Nanobody design against a tetratricopeptide repeat protein

The target was a tetratricopeptide repeat protein from the Bacteroidota/Chlorobiota group.

Target sequence: MQNTRLEQLKQYLLNEPDDSFLKYAIATEYIKLDQLDEALNYFTELVTTDENYVGTYYHLGKLYEKLSKKDDAEATYKKGLMIARKAGKMHAAAELQQALNSVLGLDYEDD

Starting nanobody, numbered sequentially along the chain: DVQLVESGGGLVQPGGSLRLSCAASESILSTIRFAWYRQGPGEQRELVAVIFITGVALYADSVKGRFTISRDNAKNMVYLLMSNLRPEDTAVYYCNRVTTGPWGQGTQVTVSS

In silico complex, binder last:
């Protein structure tokens, strides 16, 4: 069975192999399909080619949590937080901080 | 200065197979992607296949299912395995890193009965 959206995105990426959004979009489609190893491959390509693409880090961190790789998730959120703050992307930074706190167990009420 | 040298082309009958090679003069461990391009007579150069650093490969619709791109980082080689070749696959084939760099001489593939 042909997946039309995923195959369309892949054809777009073939024609624009440096496009960070396309790698991101393909990776998130694979997450929706529960094909987590494929998603990880595309996020790895994205981080390798454009570490300043802030959108990567929240989803990659969540992917690592799904894979039971808590240490990798923590490292990913920390890196994303640094990148988001440096870029002045405060909404992304807040989202990443919340995700980091959650993975570290720091979101209980008497905090 | 990184050199990429294409080889393995030749004359083949329709339905035949060839494996093209792309030899790099330096280590390719950190090269984020390679691509094969082709240019037929009177045509513009077109992208045929891309392989990324993780081994993920993408193909033009015209060659999907018939061509396989691969990389061997230990040997500093990129390959294009072409099967079920057709006359319209006749072209000079080039290996490149996609984003920059001069084109090599290429390797001629001719599919003719």
């Amino acid at each position: 069975m042909q997946n039309t959206r995923l195959e369309q995105l892949k054809q777009y990426l073939l024609n624009e192999p440096d496009d960070s959004f396309l790698k991101y979009a393909i990776a998130t489609e694979y997450i929706k399909l529960d094909q987590l190893d494929e998603a990880l491959n595309y996020f790895t390509e994205l981080v390798t080619t454009d570490e300043n693409y802030v959108g990567t880090y929240y989803h990659l961190g969540k992917l690592y949590e799904k894979l039971s790789k808590k240490d990798d998730a923590e490292a990913t959120y920390k890196k994303g937080l640094m990148i988001a703050r440096k870029a002045g992307k405060m909404h992304a930074a807040a989202e990443l901080q919340q995700a980091l706190n959650s993975v570290l167990g720091l979101d209980y009420e008497d905090d | 200065d990184v050199q990429l040298v294409e080889s393995g082309g030749g004359l083949v009958q329709p339905g035949g197979s060839l494996r093209l090679s792309c030899a790099a003069s330096e280590s390719i461990l950190s090269t984020i992607r390679f691509a094969w391009y082709r240019q037929g007579p009177g045509e513009q150069r077109e992208l045929v296949a891309v392989i990324f650093i993780t081994g993920v490969a993408l193909y033009a619709d015209s060659v999907k299912g018939r061509f396989t791109i691969s990389r061997d980082n230990a040997k500093n080689m990129v390959y294009l395995l072409m099967s079920n070749l057709r006359p319209e696959d006749t072209a000079v084939y080039y290996c490149n890193r996609v984003t920059t760099g001069p084109w090599g001489q290429g390797t001629q593939v001719t599919v003719s009965s």

All structures and binding outcomes described here were computed rather than measured.

Design 1. With tryptophan in place of the nanobody's Leu58, predicted binding was far weaker. This CDR2 leucine had packed against Lys10, Leu13 and Leu14 on a target helix, and the variant could not be placed reliably on the target. The indole was probably too bulky for that patch.

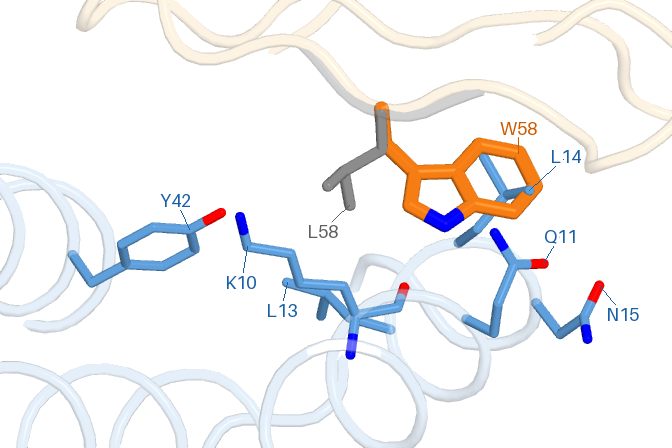
Tryptophan in place of Leu58, overlaid on the parent pose near target Lys10, Leu13 and Leu14, with the old side chain gray, the new one orange and target residues blue. The close-ups each come from a single predicted structure, whose polar contacts are dashed; the text follows the consensus of the predictions, so the two can differ.

Design 2. Valine in place of Ile53, proline in place of Leu58, glutamate in place of Val98 and valine in place of Thr99 together underperformed badly in silico. No dependable pose emerged. In the parent sequence, Ile53 had rested on target Thr48, Leu58 on the Leu14 patch and Val98 on target Pro17, while Thr99 only grazed target Asp18. Proline could have distorted the strand, and glutamate suits nonpolar packing poorly, but no single swap could be blamed.

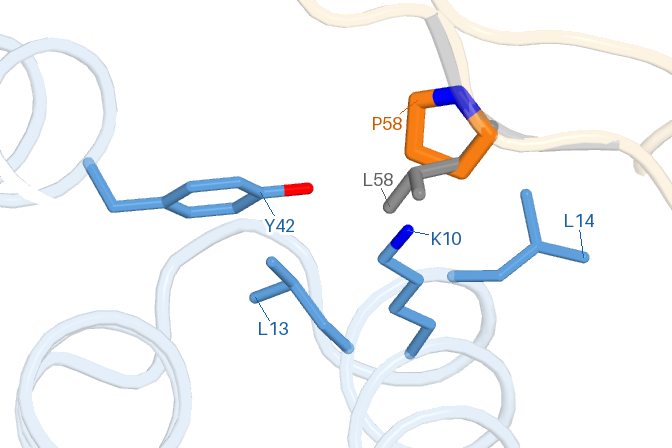
Proline in place of Leu58, overlaid on the parent pose beside target Lys10, Leu13, Leu14 and Tyr42.

Design 3. Phenylalanine in place of Leu58 was predicted to be severely damaging. The leucine's packing on target Lys10, Leu13 and Leu14 again gave way to an uncertain pose. Taken with the tryptophan result, this suggested that the patch suited a compact, branched side chain better than a flat ring.

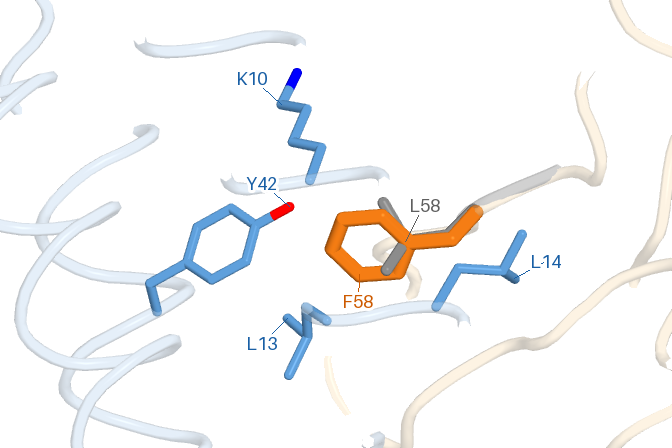
Phenylalanine in place of Leu58, overlaid on the parent pose beside target Lys10, Leu13, Leu14 and Tyr42.

Design 4. Aspartate in place of Ile53 in CDR2 weakened the modelled interaction. The isoleucine had packed on target Thr48 and hydrogen-bonded through its backbone to target Glu45. The variant had no reliable pose, plausibly because it replaced a nonpolar contact with a negative charge close to that glutamate.

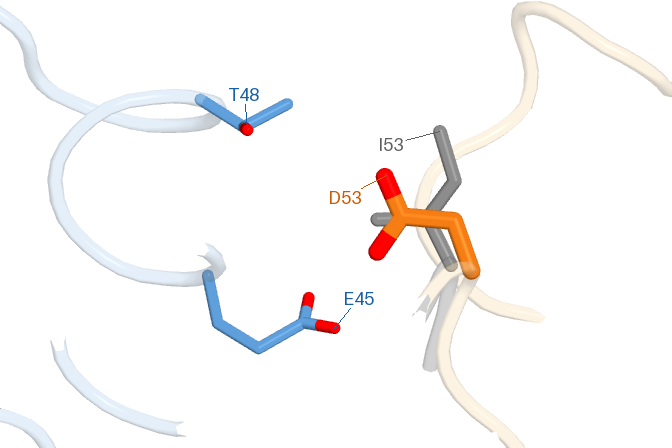
Aspartate in place of Ile53, overlaid on the parent pose near target Glu45 and Thr48.

Design 5. Leucine in place of Phe52, also in CDR2, outperformed the parent sequence in silico. The ring had touched target Leu13, Pro17 and Glu45, whereas leucine kept only Glu45, and the nanobody's Ile32 lost its contact with target Thr49. These losses did not explain the gain, although a smaller side chain may have let the loop settle more comfortably. This design became the parent sequence.

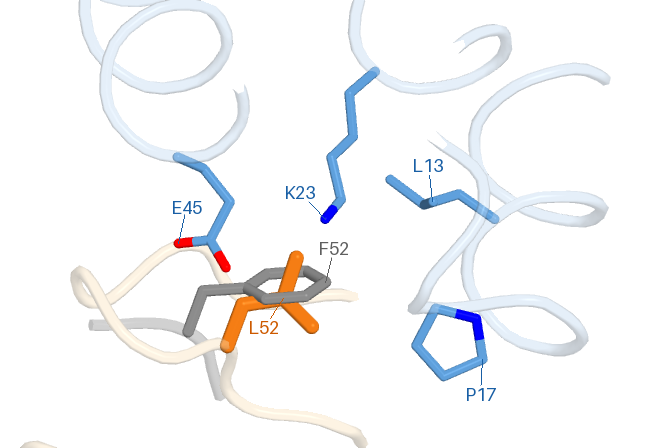
Leucine in place of Phe52, with target Leu13, Pro17, Lys23 and Glu45.

Design 6. With tyrosine in place of Arg33 in CDR1, the modelled interaction got stronger. Arginine had formed a salt bridge with target Asp18, though in the starting model it also lay near the like-charged target Lys23. Tyrosine instead packed on target Pro17, and aromatic rings often sit well against proline. The nanobody's Val50 took up contact with Pro17 as its Val98 let go, its Leu47 reached target Asn15, and its Gly55 backbone bonded to target Glu45. The packing apparently outweighed the lost salt bridge, and Tyr33 was carried forward alongside Leu52.

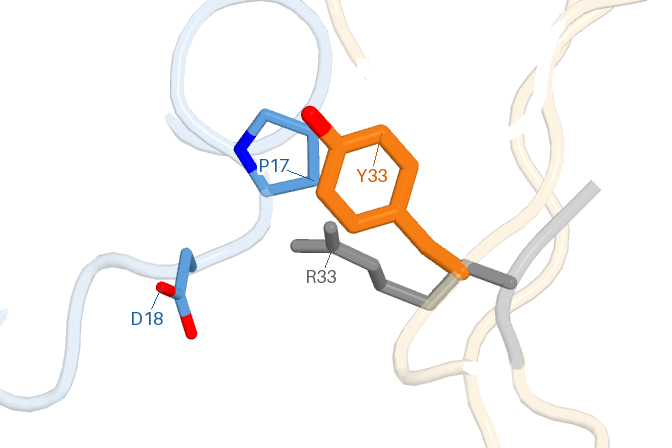
Tyrosine in place of Arg33, beside target Pro17 and Asp18.

Design 7. The variant with isoleucine in place of Val98 in CDR3 was expected to be a weaker binder. Valine had made no lasting contact in the parent sequence, and the longer isoleucine reached target Pro17. The nanobody's Tyr33 and Thr54 also gained packing, but its Leu47, Val50 and Gly55 lost the contacts acquired in design 6. Isoleucine may simply have competed with Val50 for the proline.

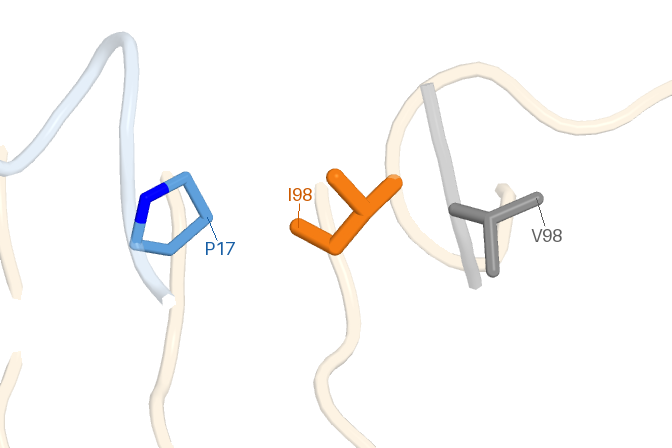
Isoleucine in place of Val98, next to target Pro17.

Design 8. Methionine in place of Phe34 in CDR1 underperformed in silico. Neither side chain held a contact with the target, so the effect was presumably indirect, through the nanobody's core. The neighbouring Tyr33 gained hydrogen bonds to target Asp18 and the Pro17 backbone, while the nanobody's Leu47, Val50 and Gly55 again lost their recent contacts. Extra hydrogen bonds did not ensure a better prediction.

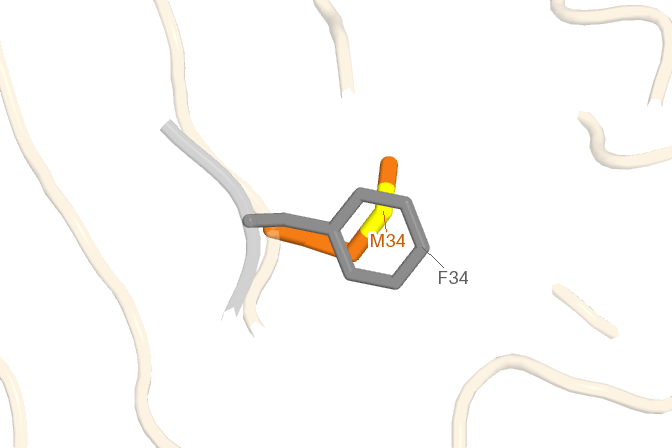
Methionine in place of Phe34, with no target residue close enough to be drawn.

Design 9. For valine in place of Ile32, lysine in place of Leu52, serine in place of Thr54 and glutamate in place of Leu58, predicted binding was much weaker. The complex could not be modelled with confidence. Ile32 had packed on target Thr49, and Thr54 had both packed on and hydrogen-bonded to target Glu45. Leu52, by now touching target Pro17 as well as Glu45, and Leu58 both became charged. Charges at these packing positions were a likely cause, though not an isolated one.

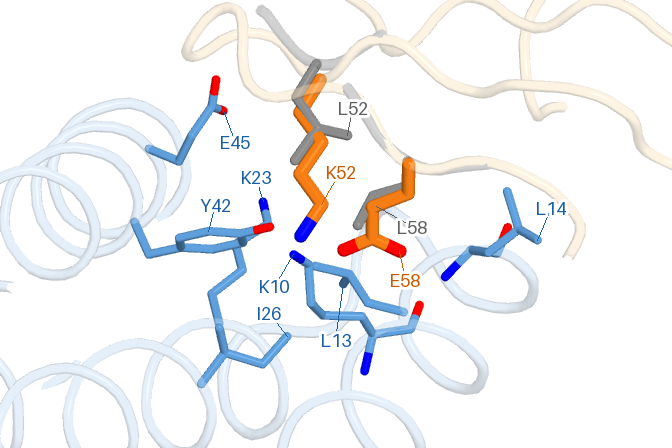
Lysine in place of Leu52 and glutamate in place of Leu58, overlaid on the parent pose among target residues including Leu13, Leu14, Lys23 and Glu45.

Design 10. Arginine in place of Tyr59, at the end of CDR2, made the modelled interaction far weaker. Tyrosine had only brushed target Gln11 and Leu14. Arginine made a backbone hydrogen bond to Gln11, and the nanobody's Gly55 lost its bond to target Glu45. Such modest changes did not account for so large a drop.

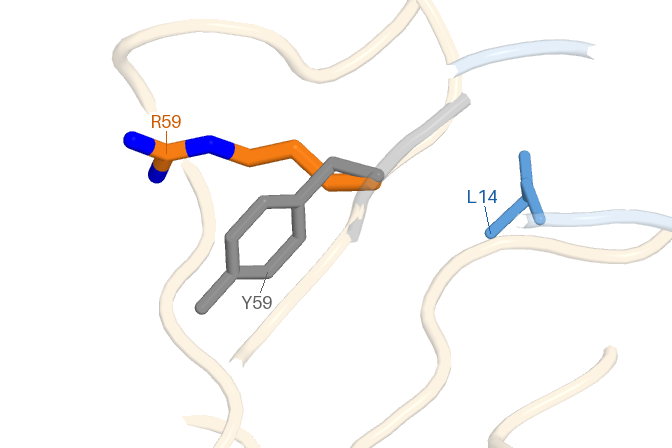
Arginine in place of Tyr59, near target Leu14.

Design 11. Threonine in place of Tyr59 was predicted to be damaging. It too replaced the tyrosine's glancing contacts with a backbone bond to target Gln11. The nanobody's Tyr33 gained contacts with target Asp18 and Lys23, and its Asp61 packed on Gln11, but its Leu47, Val50 and Gly55 lost the contacts from design 6. The bond to Gln11 was evidently not enough by itself.

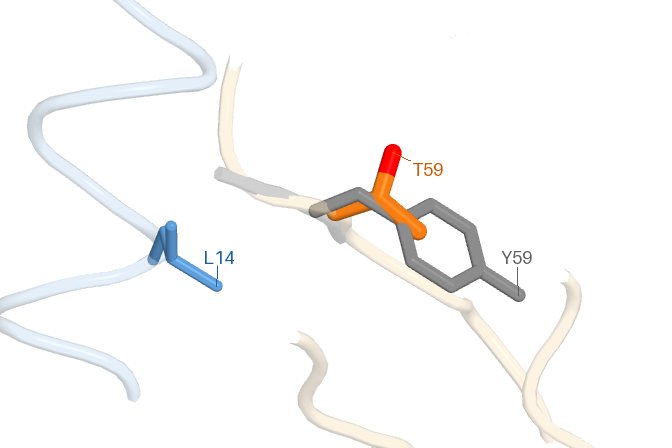
Threonine in place of Tyr59, near target Leu14.

Design 12. With isoleucine in place of Leu52, the nanobody was expected to be a much weaker binder. Leucine had packed on target Pro17 and Glu45, but its isomer yielded no trustworthy pose. The two are similar in size and hydrophobicity, so shape was the likely difference: isoleucine branches closer to the backbone.

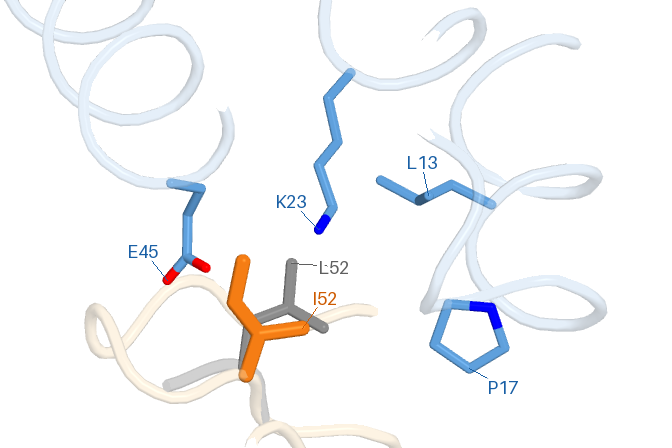
Isoleucine in place of Leu52, overlaid on the parent pose near target Leu13, Pro17, Lys23 and Glu45.

Design 13. Proline in place of Leu52, leucine in place of Val56, isoleucine in place of Leu58 and tryptophan in place of Tyr59 underperformed by a wide margin in silico. The pose was left unresolved. These swaps altered much of the CDR2 surface at once, including both packing leucines and the valine that had rested on target Asn41, Tyr42 and Glu45. Proline at position 52 was a reasonable suspect, but the effects could not be separated.

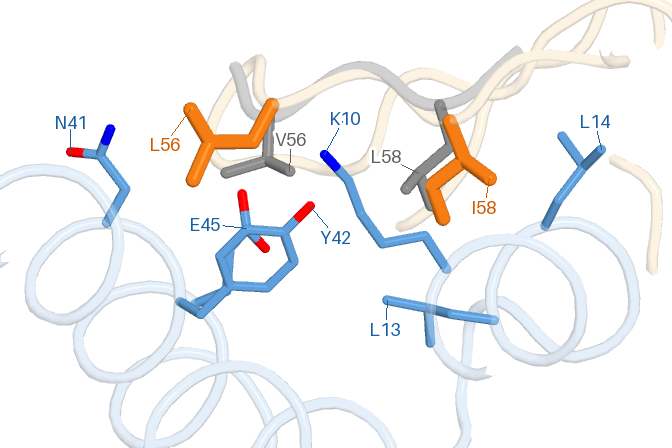
Isoleucine in place of Leu58 and leucine in place of Val56, overlaid on the parent pose near target Lys10, Leu13, Leu14, Asn41, Tyr42 and Glu45.

Design 14. Methionine in place of Phe34, isoleucine in place of Val56, glycine in place of Tyr59 and proline in place of Thr99 were together predicted to be advantageous. Ile56 kept the valine's contacts with target Asn41, Tyr42 and Glu45, perhaps filling that surface better, and the Gly59 backbone bonded to target Gln11. Positions 34 and 99 made no steady contact before or after. The nanobody's Tyr33 added packing on target Asp18 and hydrogen bonds to target Lys23 and the Pro17 backbone, while its Gly55 lost the bond to Glu45. Met34 had been unfavorable alone, so the credit belonged to the combination, which became the parent sequence.

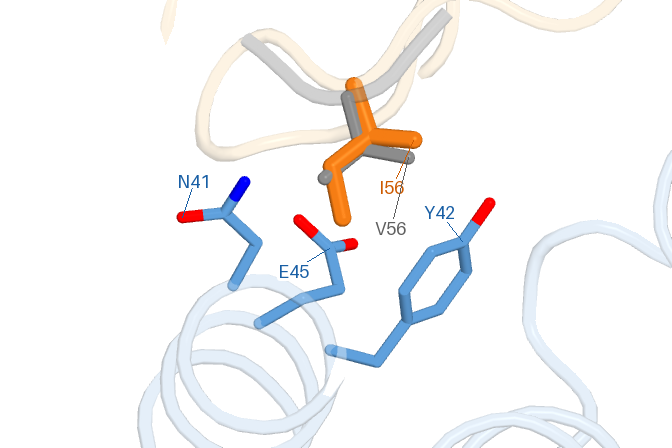
Isoleucine in place of Val56, against target Asn41, Tyr42 and Glu45.

Design 15. In this new parent sequence, isoleucine in place of Leu52 gave far weaker predicted binding. This time a pose was obtained: isoleucine kept the contact with target Glu45 but missed Pro17, and the nanobody's Asp61 lost a backbone bond to target Gln11. As in design 12, branching near the backbone seemed to suit this site poorly.

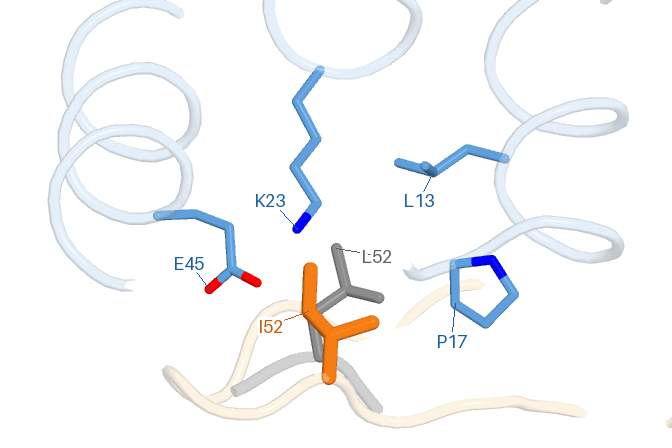
Isoleucine in place of Leu52, with target Leu13, Pro17, Lys23 and Glu45.

Design 16. The modelled interaction got much weaker with asparagine in place of Leu52. No convincing pose replaced the one in which leucine packed on target Pro17 and Glu45. Asparagine resembles leucine in outline but is polar, which suggested that the site needed a nonpolar surface as well as the right shape.

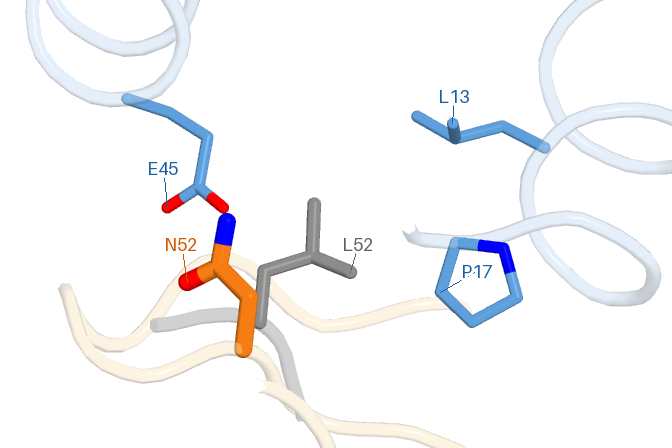
Asparagine in place of Leu52, overlaid on the parent pose near target Leu13, Pro17 and Glu45.

Design 14 was the best overall, with a confidently modelled interface and far stronger predicted binding than the starting nanobody. It carried Tyr33, Met34, Leu52, Ile56, Gly59 and Pro99.

Final sequence: DVQLVESGGGLVQPGGSLRLSCAASESILSTIYMAWYRQGPGEQRELVAVILITGIALGADSVKGRFTISRDNAKNMVYLLMSNLRPEDTAVYYCNRVPTGPWGQGTQVTVSS

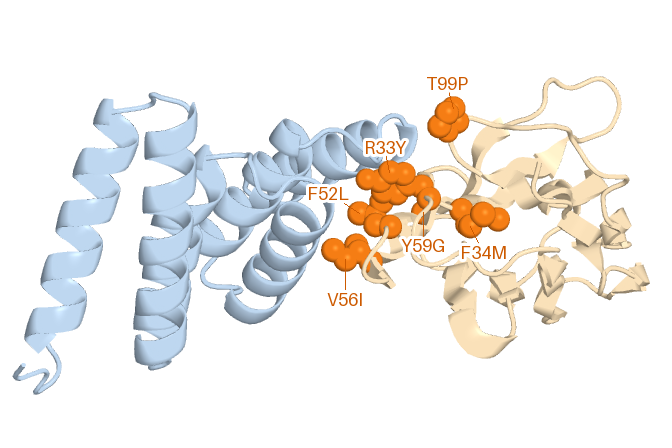
The final complex, with the target pale blue, the nanobody pale orange and the side chains that differ from the start shown as orange spheres.

The predictions favored a binder that laid mostly compact, nonpolar side chains over two target helices and the Pro17 loop, with CDR2 supplying most of the interface. Around target Lys10, Leu13 and Leu14, they favored leucine at binder position 58, with the binder's Leu47 and Val50 also covering Leu14. On the other helix, the binder's Ile53 and Thr54 hydrogen-bonded to target Glu45, and a branched aliphatic residue at position 56 lay against target Asn41 and Tyr42. Between the helices, position 52 preferred leucine to phenylalanine, isoleucine or asparagine. At the target's Pro17 loop, tyrosine at binder position 33 was favored over arginine, offering ring packing and, in the final model, hydrogen bonds. The binder's Gly59 and Asp61 held target Gln11, although the glycine was never tested alone.

The predictions argued against aromatic rings at binder position 58, a negative charge at 53, and any of the tested replacements for Leu52. As single swaps, arginine or threonine at 59, methionine at 34 and isoleucine at 98 were also disfavored. Throughout, the fit of a side chain appeared to matter more than adding contacts.